Side-chain changes in a minibinder against a fungal C2 domain-containing protein

The target is a C2 domain-containing protein from Conidiobolus coronatus, and the sequence used may represent one domain of it. Its site is a lysine-rich surface of strands, with tyrosines and aspartates among the basic residues, beside a loop carrying methionine and leucine.

Target sequence: MTKILVDVIAARNLKGEDGLLGKNDPYLQLKVGNMLTGQKHKTKTHKNVGSQVDFGESFEFDVHENDDLKVRLYDDDTIMDDKIGEAKIPLRGLFEHGQLQSWFPLGEGSKCNGEVLLNIHT

Starting 70-residue minibinder: QPLTRQQEIDRLARMVERRMSDDVIRNLIIRALAGGPGAEPDEDGFKPDYDENDLVAFEALLLVWNRRHQ

The two are predicted to dock like this:
């Protein structure tokens, strides 16, 4: 097990920003592992966000090389939170290069609902 | 070599058997069954977001529960 830091920097190109007052209240939920052994964190909710939000939060995880980091962006609704998108990030690259920083797509292909900028490092 | 799905279930079941009482197993099963798409956040504010790794863990819980109560 190795301690890592996940810097949740920003999200961009979020779907649904225009035209409806339908601004999102995004928060990111992060998870490593399973329901028995798992580690979970979430960011604060950011109110009335258009297509872009800055998070500026960091979370610590204990991981091994073959773990994935799973992230899900939710819209925090007073009635029901909706999932905006999700990404599954293999951590093997982190252990090969010491750091992994990218805009990760929240979805695949035509169903990508935005991107999240993470910096993942030891 | 990565473990097969069944091998991972068996590995987690051994951990559950060693570490968890019936009360703990029961509460985890109940919590998992109450969660799902559209479920409200839990008391700590986390949306249920079960994935394949969680399903494997859930099967391990059921395996130990069923063995203890057969």
């Amino acid at each position: 097990m190795t301690k890592i830091l996940v810097d949740v920097i920003a999200a961009r190109n979020l779907k649904g920003e225009d035209g409806l007052l339908g601004k999102n209240d995004p928060y990111l939920q992060l998870k490593v592992g399973n329901m028995l052994t798992g580690q979970k964190h979430k960011t604060k909710t950011h109110k009335n966000v258009g297509s872009q939000v800055d998070f500026g939060e960091s979370f610590e995880f204990d991981v091994h090389e073959n773990d994935d980091l799973k992230v899900r962006l939710y819209d925090d609704d007073t009635i029901m939170d909706d999932k905006i998108g999700e990404a599954k990030i293999p951590l093997r690259g982190l252990f090969e290069h010491g750091q992994l920083q990218s805009w990760f797509p929240l979805g695949e292909g035509s169903k990508c609902n935005g991107e999240v900028l993470l910096n993942i490092h030891t | 070599q990565p473990l097969t799905r069944q091998q991972e279930i068996d590995r987690l079941a051994r951990m559950v058997e060693r570490r968890m009482s019936d009360d703990v197993i029961r509460n985890l099963i109940i919590r998992a069954l109450a969660g799902g798409p559209g479920a409200e956040p839990d008391e700590d504010g986390f949306k249920p977001d079960y994935d394949e790794n969680d399903l494997v863990a859930f099967e391990a819980l059921l395996l130990v529960w069923n063995r203890r109560h057969q």

All structures and outcomes here come from computation, and none from measurement. Each step changes the template, the best design up to that point, and every change refers to a binder residue.

Step 1 makes P41K in the binder's loop, where the proline only grazes target Asp81. The variant ranks better and becomes the template. The lysine lies against target Tyr27 and forms a salt bridge with Asp76, so its reach and charge probably account for the gain.

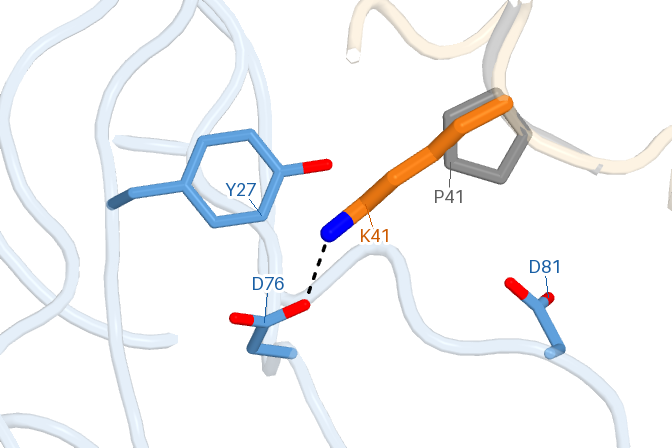
P41K with target Tyr27, Asp76 and Asp81, showing the old side chain in gray, the new one in orange and target residues in blue. Here and below, any dashes link polar atoms that lie close in one sampled model; the text goes by what most predictions agree on, which may be fewer bonds.

Step 2 combines K47A and L61Y. Binder Lys47, in the loop, has a backbone hydrogen bond to target Gln29, touches Tyr74 and pairs with Asp82, while binder Leu61 in helix 3 meets target Leu36. The pair ranks far worse and is dropped. No reliable pose emerges, so lost lysine contacts and crowding by tyrosine both remain possible causes.

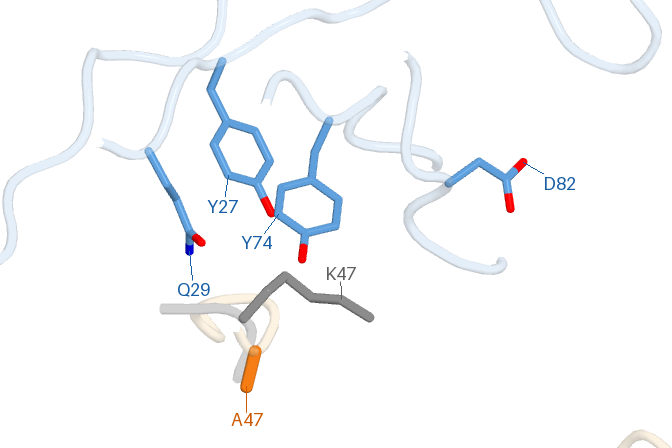
K47A with target Tyr27, Gln29, Tyr74 and Asp82.

Step 3 makes R19L in helix 1, where the arginine has no lasting target contact. The variant is predicted to bind far worse, and the template stands. Leucine also stays off the target, but the binder shifts, gaining salt bridges elsewhere while its Ala32 leaves target Met35 and its Lys41 leaves target Tyr27 and Asp76. The arginine may support the binder's own shape.

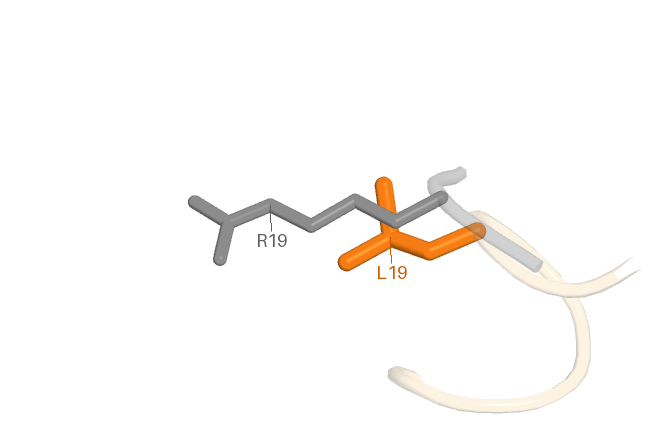
R19L, with no target residue near enough to draw.

Step 4 introduces M15K in helix 1, replacing a methionine that rests against target Leu36. The change is predicted to be harmful and is not kept. Lysine finds no stable partner, probably because a charged tip suits this nonpolar spot poorly.

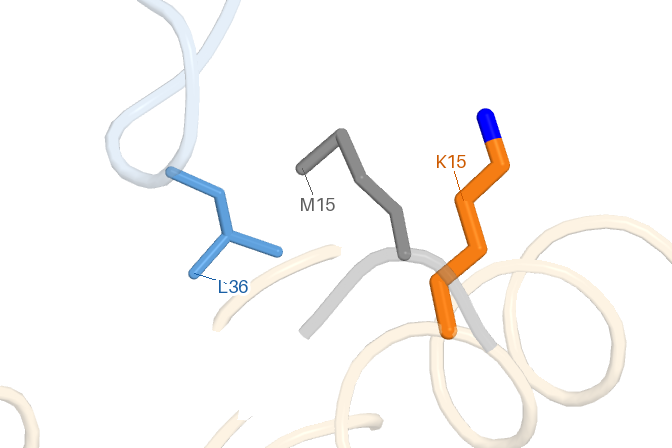
M15K with target Leu36.

Step 5 pairs K41D and F46N in the loop. The lysine contacts target Tyr27 and Asp76, and the phenylalanine lies across target Gln29, Lys40, His41 and Lys42. This design ranks worse and is set aside. The aspartate loses both contacts, plausibly repelled by target Asp76, and the asparagine retains only target Lys40. Either loss could be responsible.

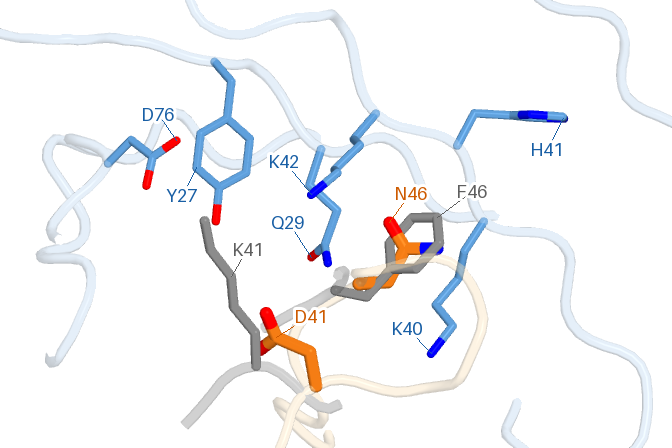
F46N and K41D with target Tyr27, Gln29, Lys40, His41, Lys42 and Asp76.

Step 6 makes Y50F and D51E, also in the loop. The tyrosine brushes target Lys31 and Arg72, while the aspartate forms salt bridges with target Lys31 and Lys70. Binding is predicted to be worse, so neither is kept. Phenylalanine remains peripheral, and glutamate trades those bridges for one with target Arg72, coming close to the acidic Glu86. The longer side chain may misplace the charge, although its effect is not isolated.

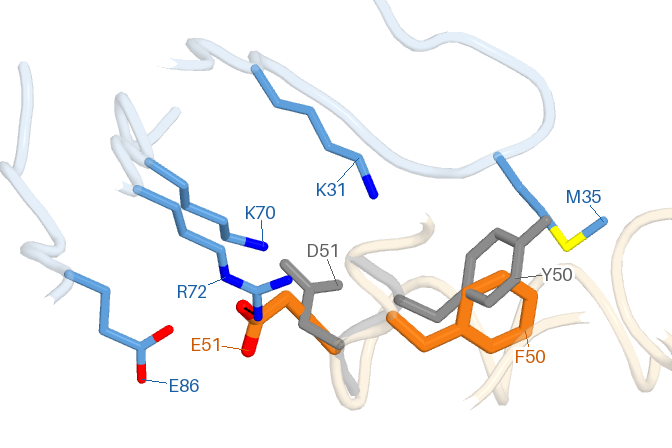
D51E and Y50F with target Lys31, Met35, Lys70, Arg72 and Glu86.

Step 7 introduces A32Y in helix 2, where alanine touches target Met35. The design is predicted to bind better and becomes the template. Tyrosine keeps that contact, binder Leu28 joins it, and binder Asp49 gains bonds to target Tyr74 and Lys83, while some other contacts lapse. The broad ring probably covers the methionine more fully than a methyl group can.

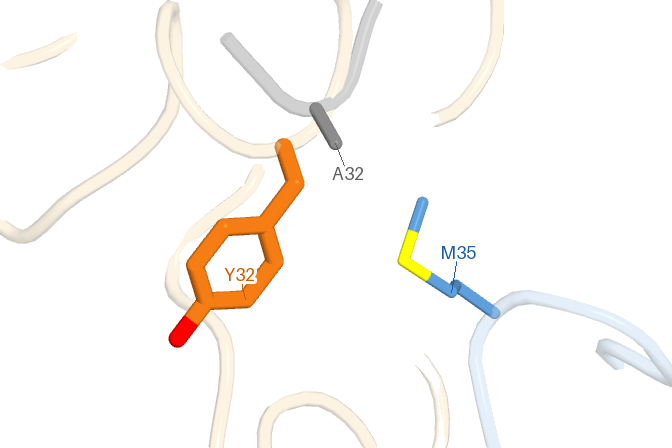
A32Y with target Met35.

Step 8 combines L28V and R31Q in helix 2. The leucine contacts target Met35, and the arginine sits near the like charge of target Lys40. The variant ranks about the same, leaving the template in place. Valine still reaches the methionine, and glutamine removes the charge clash without finding a partner. Both effects may be small, or they may cancel.

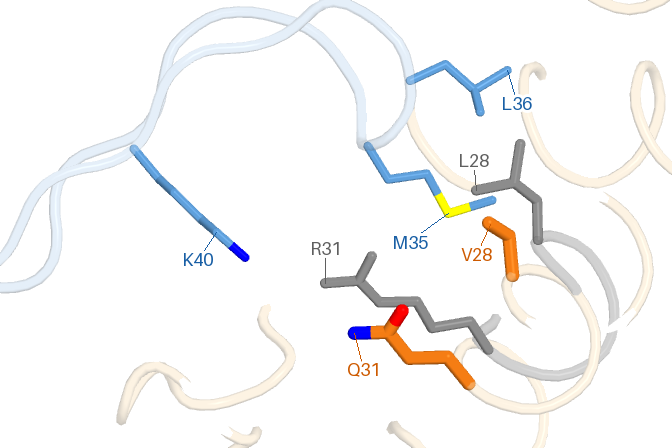
L28V and R31Q with target Met35, Leu36 and Lys40.

Step 9 makes Y32H, replacing the ring that lies against target Met35. It ranks worse, and tyrosine stays. Histidine touches the same residue, so the contacts alone do not explain the result. Its smaller, more polar ring may be a poorer match for methionine.

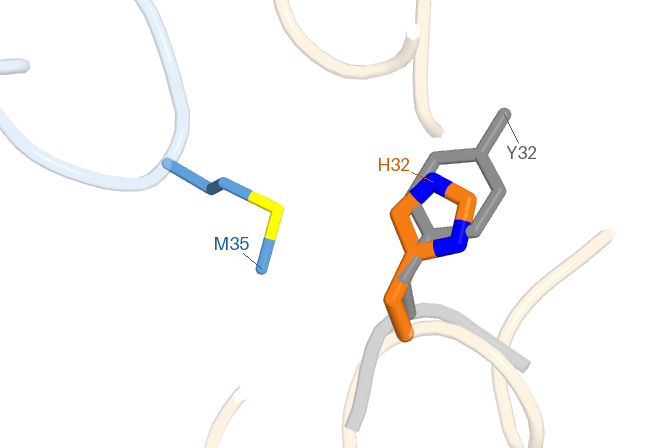
Y32H with target Met35.

Step 10 pairs F46N and K47A. The phenylalanine covers target Gln29 and Lys40 through Lys42, while the lysine touches target Tyr74 and Asp81 and bonds to Gln29 through its backbone. Together they are predicted to be harmful and are discarded. Asparagine only skims its patch, and alanine keeps just target Tyr74, suggesting a more loosely seated binder loop.

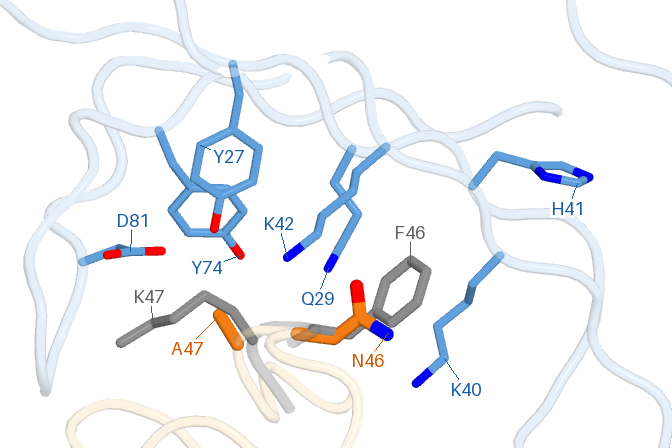
K47A and F46N with target Tyr27, Gln29, Lys40, His41, Lys42, Tyr74 and Asp81.

Step 11 applies F46N alone to the ring covering that patch. The variant ranks worse and is not kept. Asparagine reaches target Gln29 and Lys40 but misses His41 and Lys42, and binder Lys41 leaves target Tyr27. Losing the ring thus has a cost of its own, probably through reduced packing.

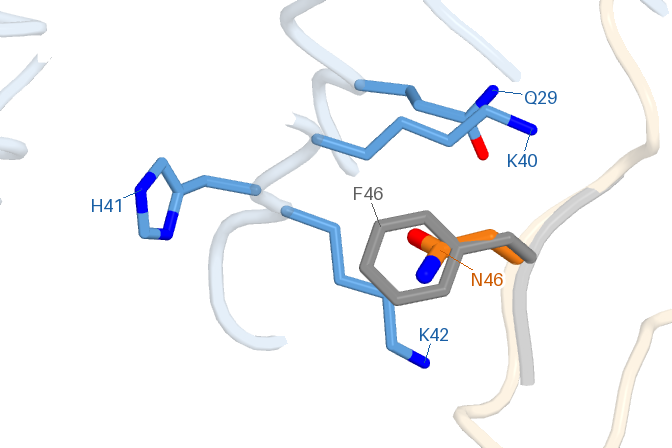
F46N with target Gln29, Lys40, His41 and Lys42.

Step 12 makes F46S, again replacing the ring across target Gln29 and Lys40 through Lys42. This design is predicted to bind far worse, and phenylalanine stays. Serine hydrogen-bonds to target Lys40 and touches Lys42, but a small polar group apparently cannot replace a broad nonpolar surface.

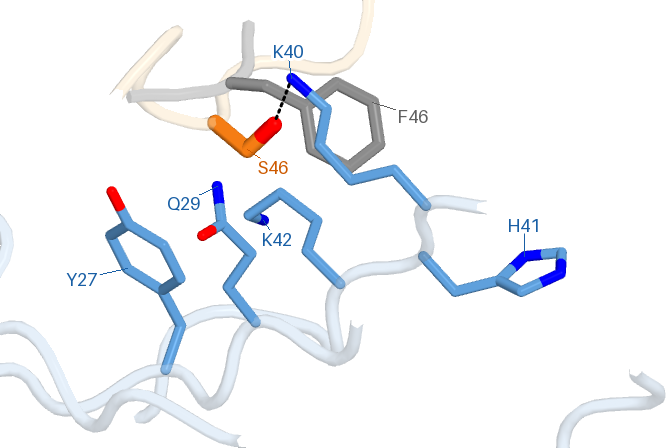
F46S with target Tyr27, Gln29, Lys40, His41 and Lys42.

Step 13 introduces D51P at the loop aspartate that pairs with target Lys31 and Lys70. It ranks far worse and is dropped. Proline holds no target contact, and binder Asp49 separates from target Arg72 and Tyr74. The missing charge and a constrained backbone may both contribute.

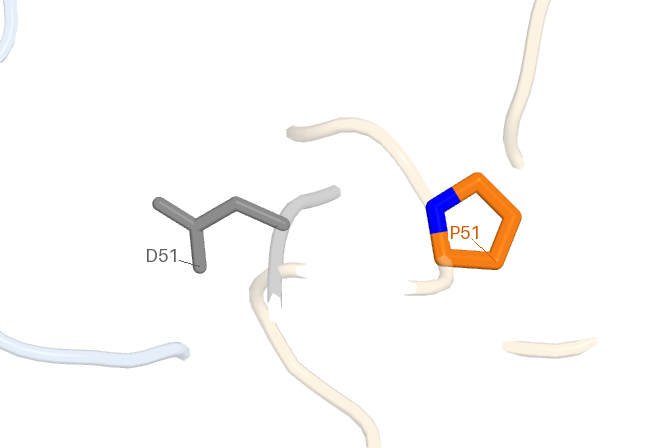
D51P, with the old binder laid onto the new pose and no target residue near enough to draw.

Step 14 makes D49E in the loop. The aspartate lies against target Arg72 with a backbone hydrogen bond, hydrogen-bonds to Tyr74 and forms a salt bridge with Lys83. The change is predicted to be harmless but is not adopted. Glutamate reproduces every contact, suggesting room for either acid.

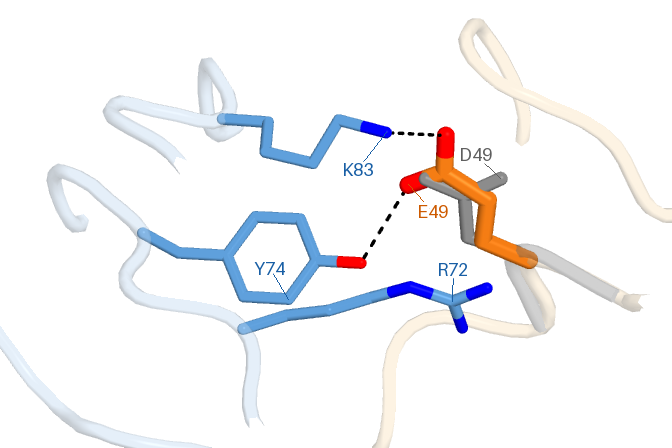
D49E with target Arg72, Tyr74 and Lys83.

Step 15 combines E40P in the loop with N53Y in helix 3. The glutamate has no consistent target partner, and the asparagine touches target Asn34. The pair ranks better and is carried forward. Proline stays off the target, while tyrosine keeps the Asn34 contact and adds a hydrogen bond to target Asp68. That bond, a stiffer loop, or both could explain the gain.

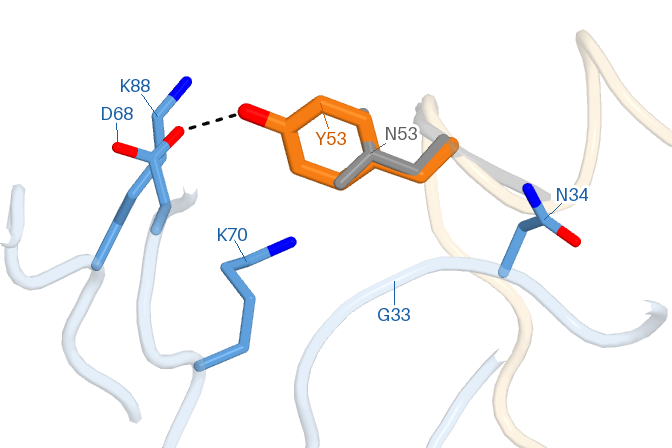
N53Y with target Gly33, Asn34, Asp68, Lys70 and Lys88.

Step 16 applies D49E to the new template, where the aspartate contacts target Arg72 and Lys83. The variant ranks about the same, and aspartate stays. Glutamate keeps both partners and adds a hydrogen bond to target Tyr74, apparently with little net benefit.

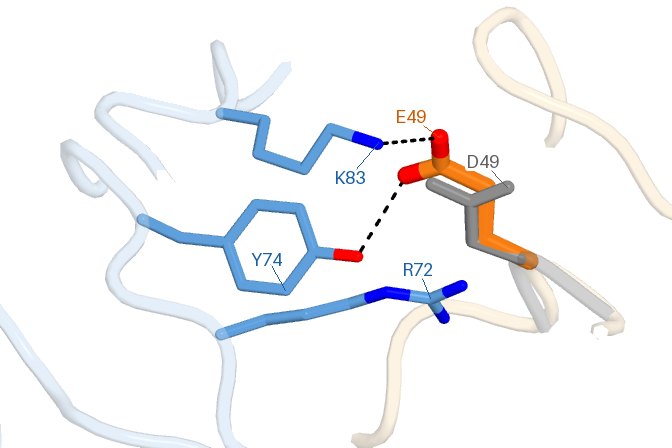
D49E beside target Arg72, Tyr74 and Lys83.

Step 17 pairs F46L and D54L. The phenylalanine spans target Gln29 and Lys40 through Lys42, while the helix 3 aspartate pairs with target Lys31 and hydrogen-bonds to the Met35 backbone. The design is predicted to bind far worse and is discarded. It has no dependable pose to inspect. Leucine can neither make the aspartate's polar bonds nor match the flat ring, so either change could be the cause.

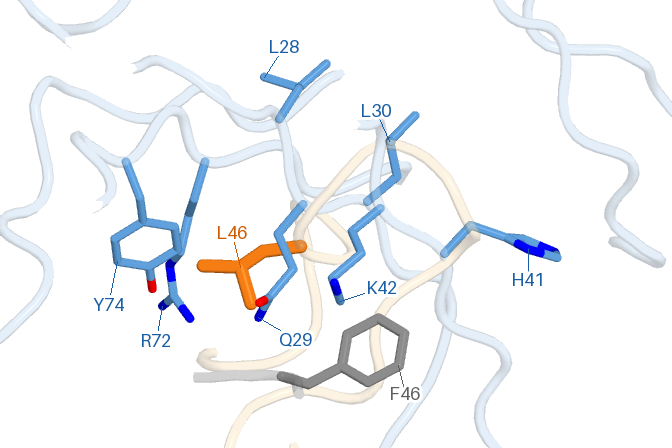
F46L, laid onto the earlier design's pose, with target residues including Gln29, His41, Lys42, Arg72 and Tyr74.

The best design overall is the template from step 15, which carries A32Y, E40P, P41K and N53Y. It ranks far better than the start, and its interface is predicted with confidence.

Final sequence: QPLTRQQEIDRLARMVERRMSDDVIRNLIIRYLAGGPGAPKDEDGFKPDYDEYDLVAFEALLLVWNRRHQ

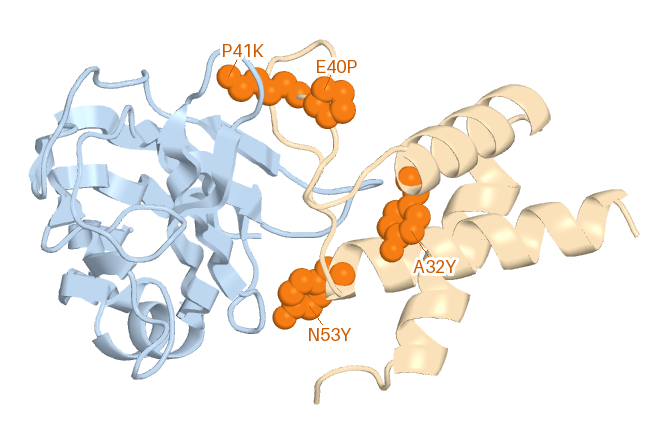
The final complex, with the target in pale blue, the binder in pale orange and side chains that differ from the start as orange spheres.

Along the target's strands, the predictions favor a binder loop with phenylalanine at 46 and lysine at 41, the latter reaching target Tyr27, Asp76 and Asp81. They also favor acids facing the target's basic residues, with aspartate at binder position 51 and either aspartate or glutamate at 49. Binder Lys47, Asp54 and Leu61 appear worth keeping, though each is tested only alongside another change.

Around target Met35 and Leu36, the predictions favor nonpolar cover from binder Met15 and Tyr32. Binder Tyr53, reaching target Asp68, is favored together with Pro40. The changes predicted to be harmful, and best avoided, include small polar residues at binder position 46, proline at 51, lysine at 15, histidine at 32 and leucine in place of Arg19, even though that arginine has no lasting contact with the target.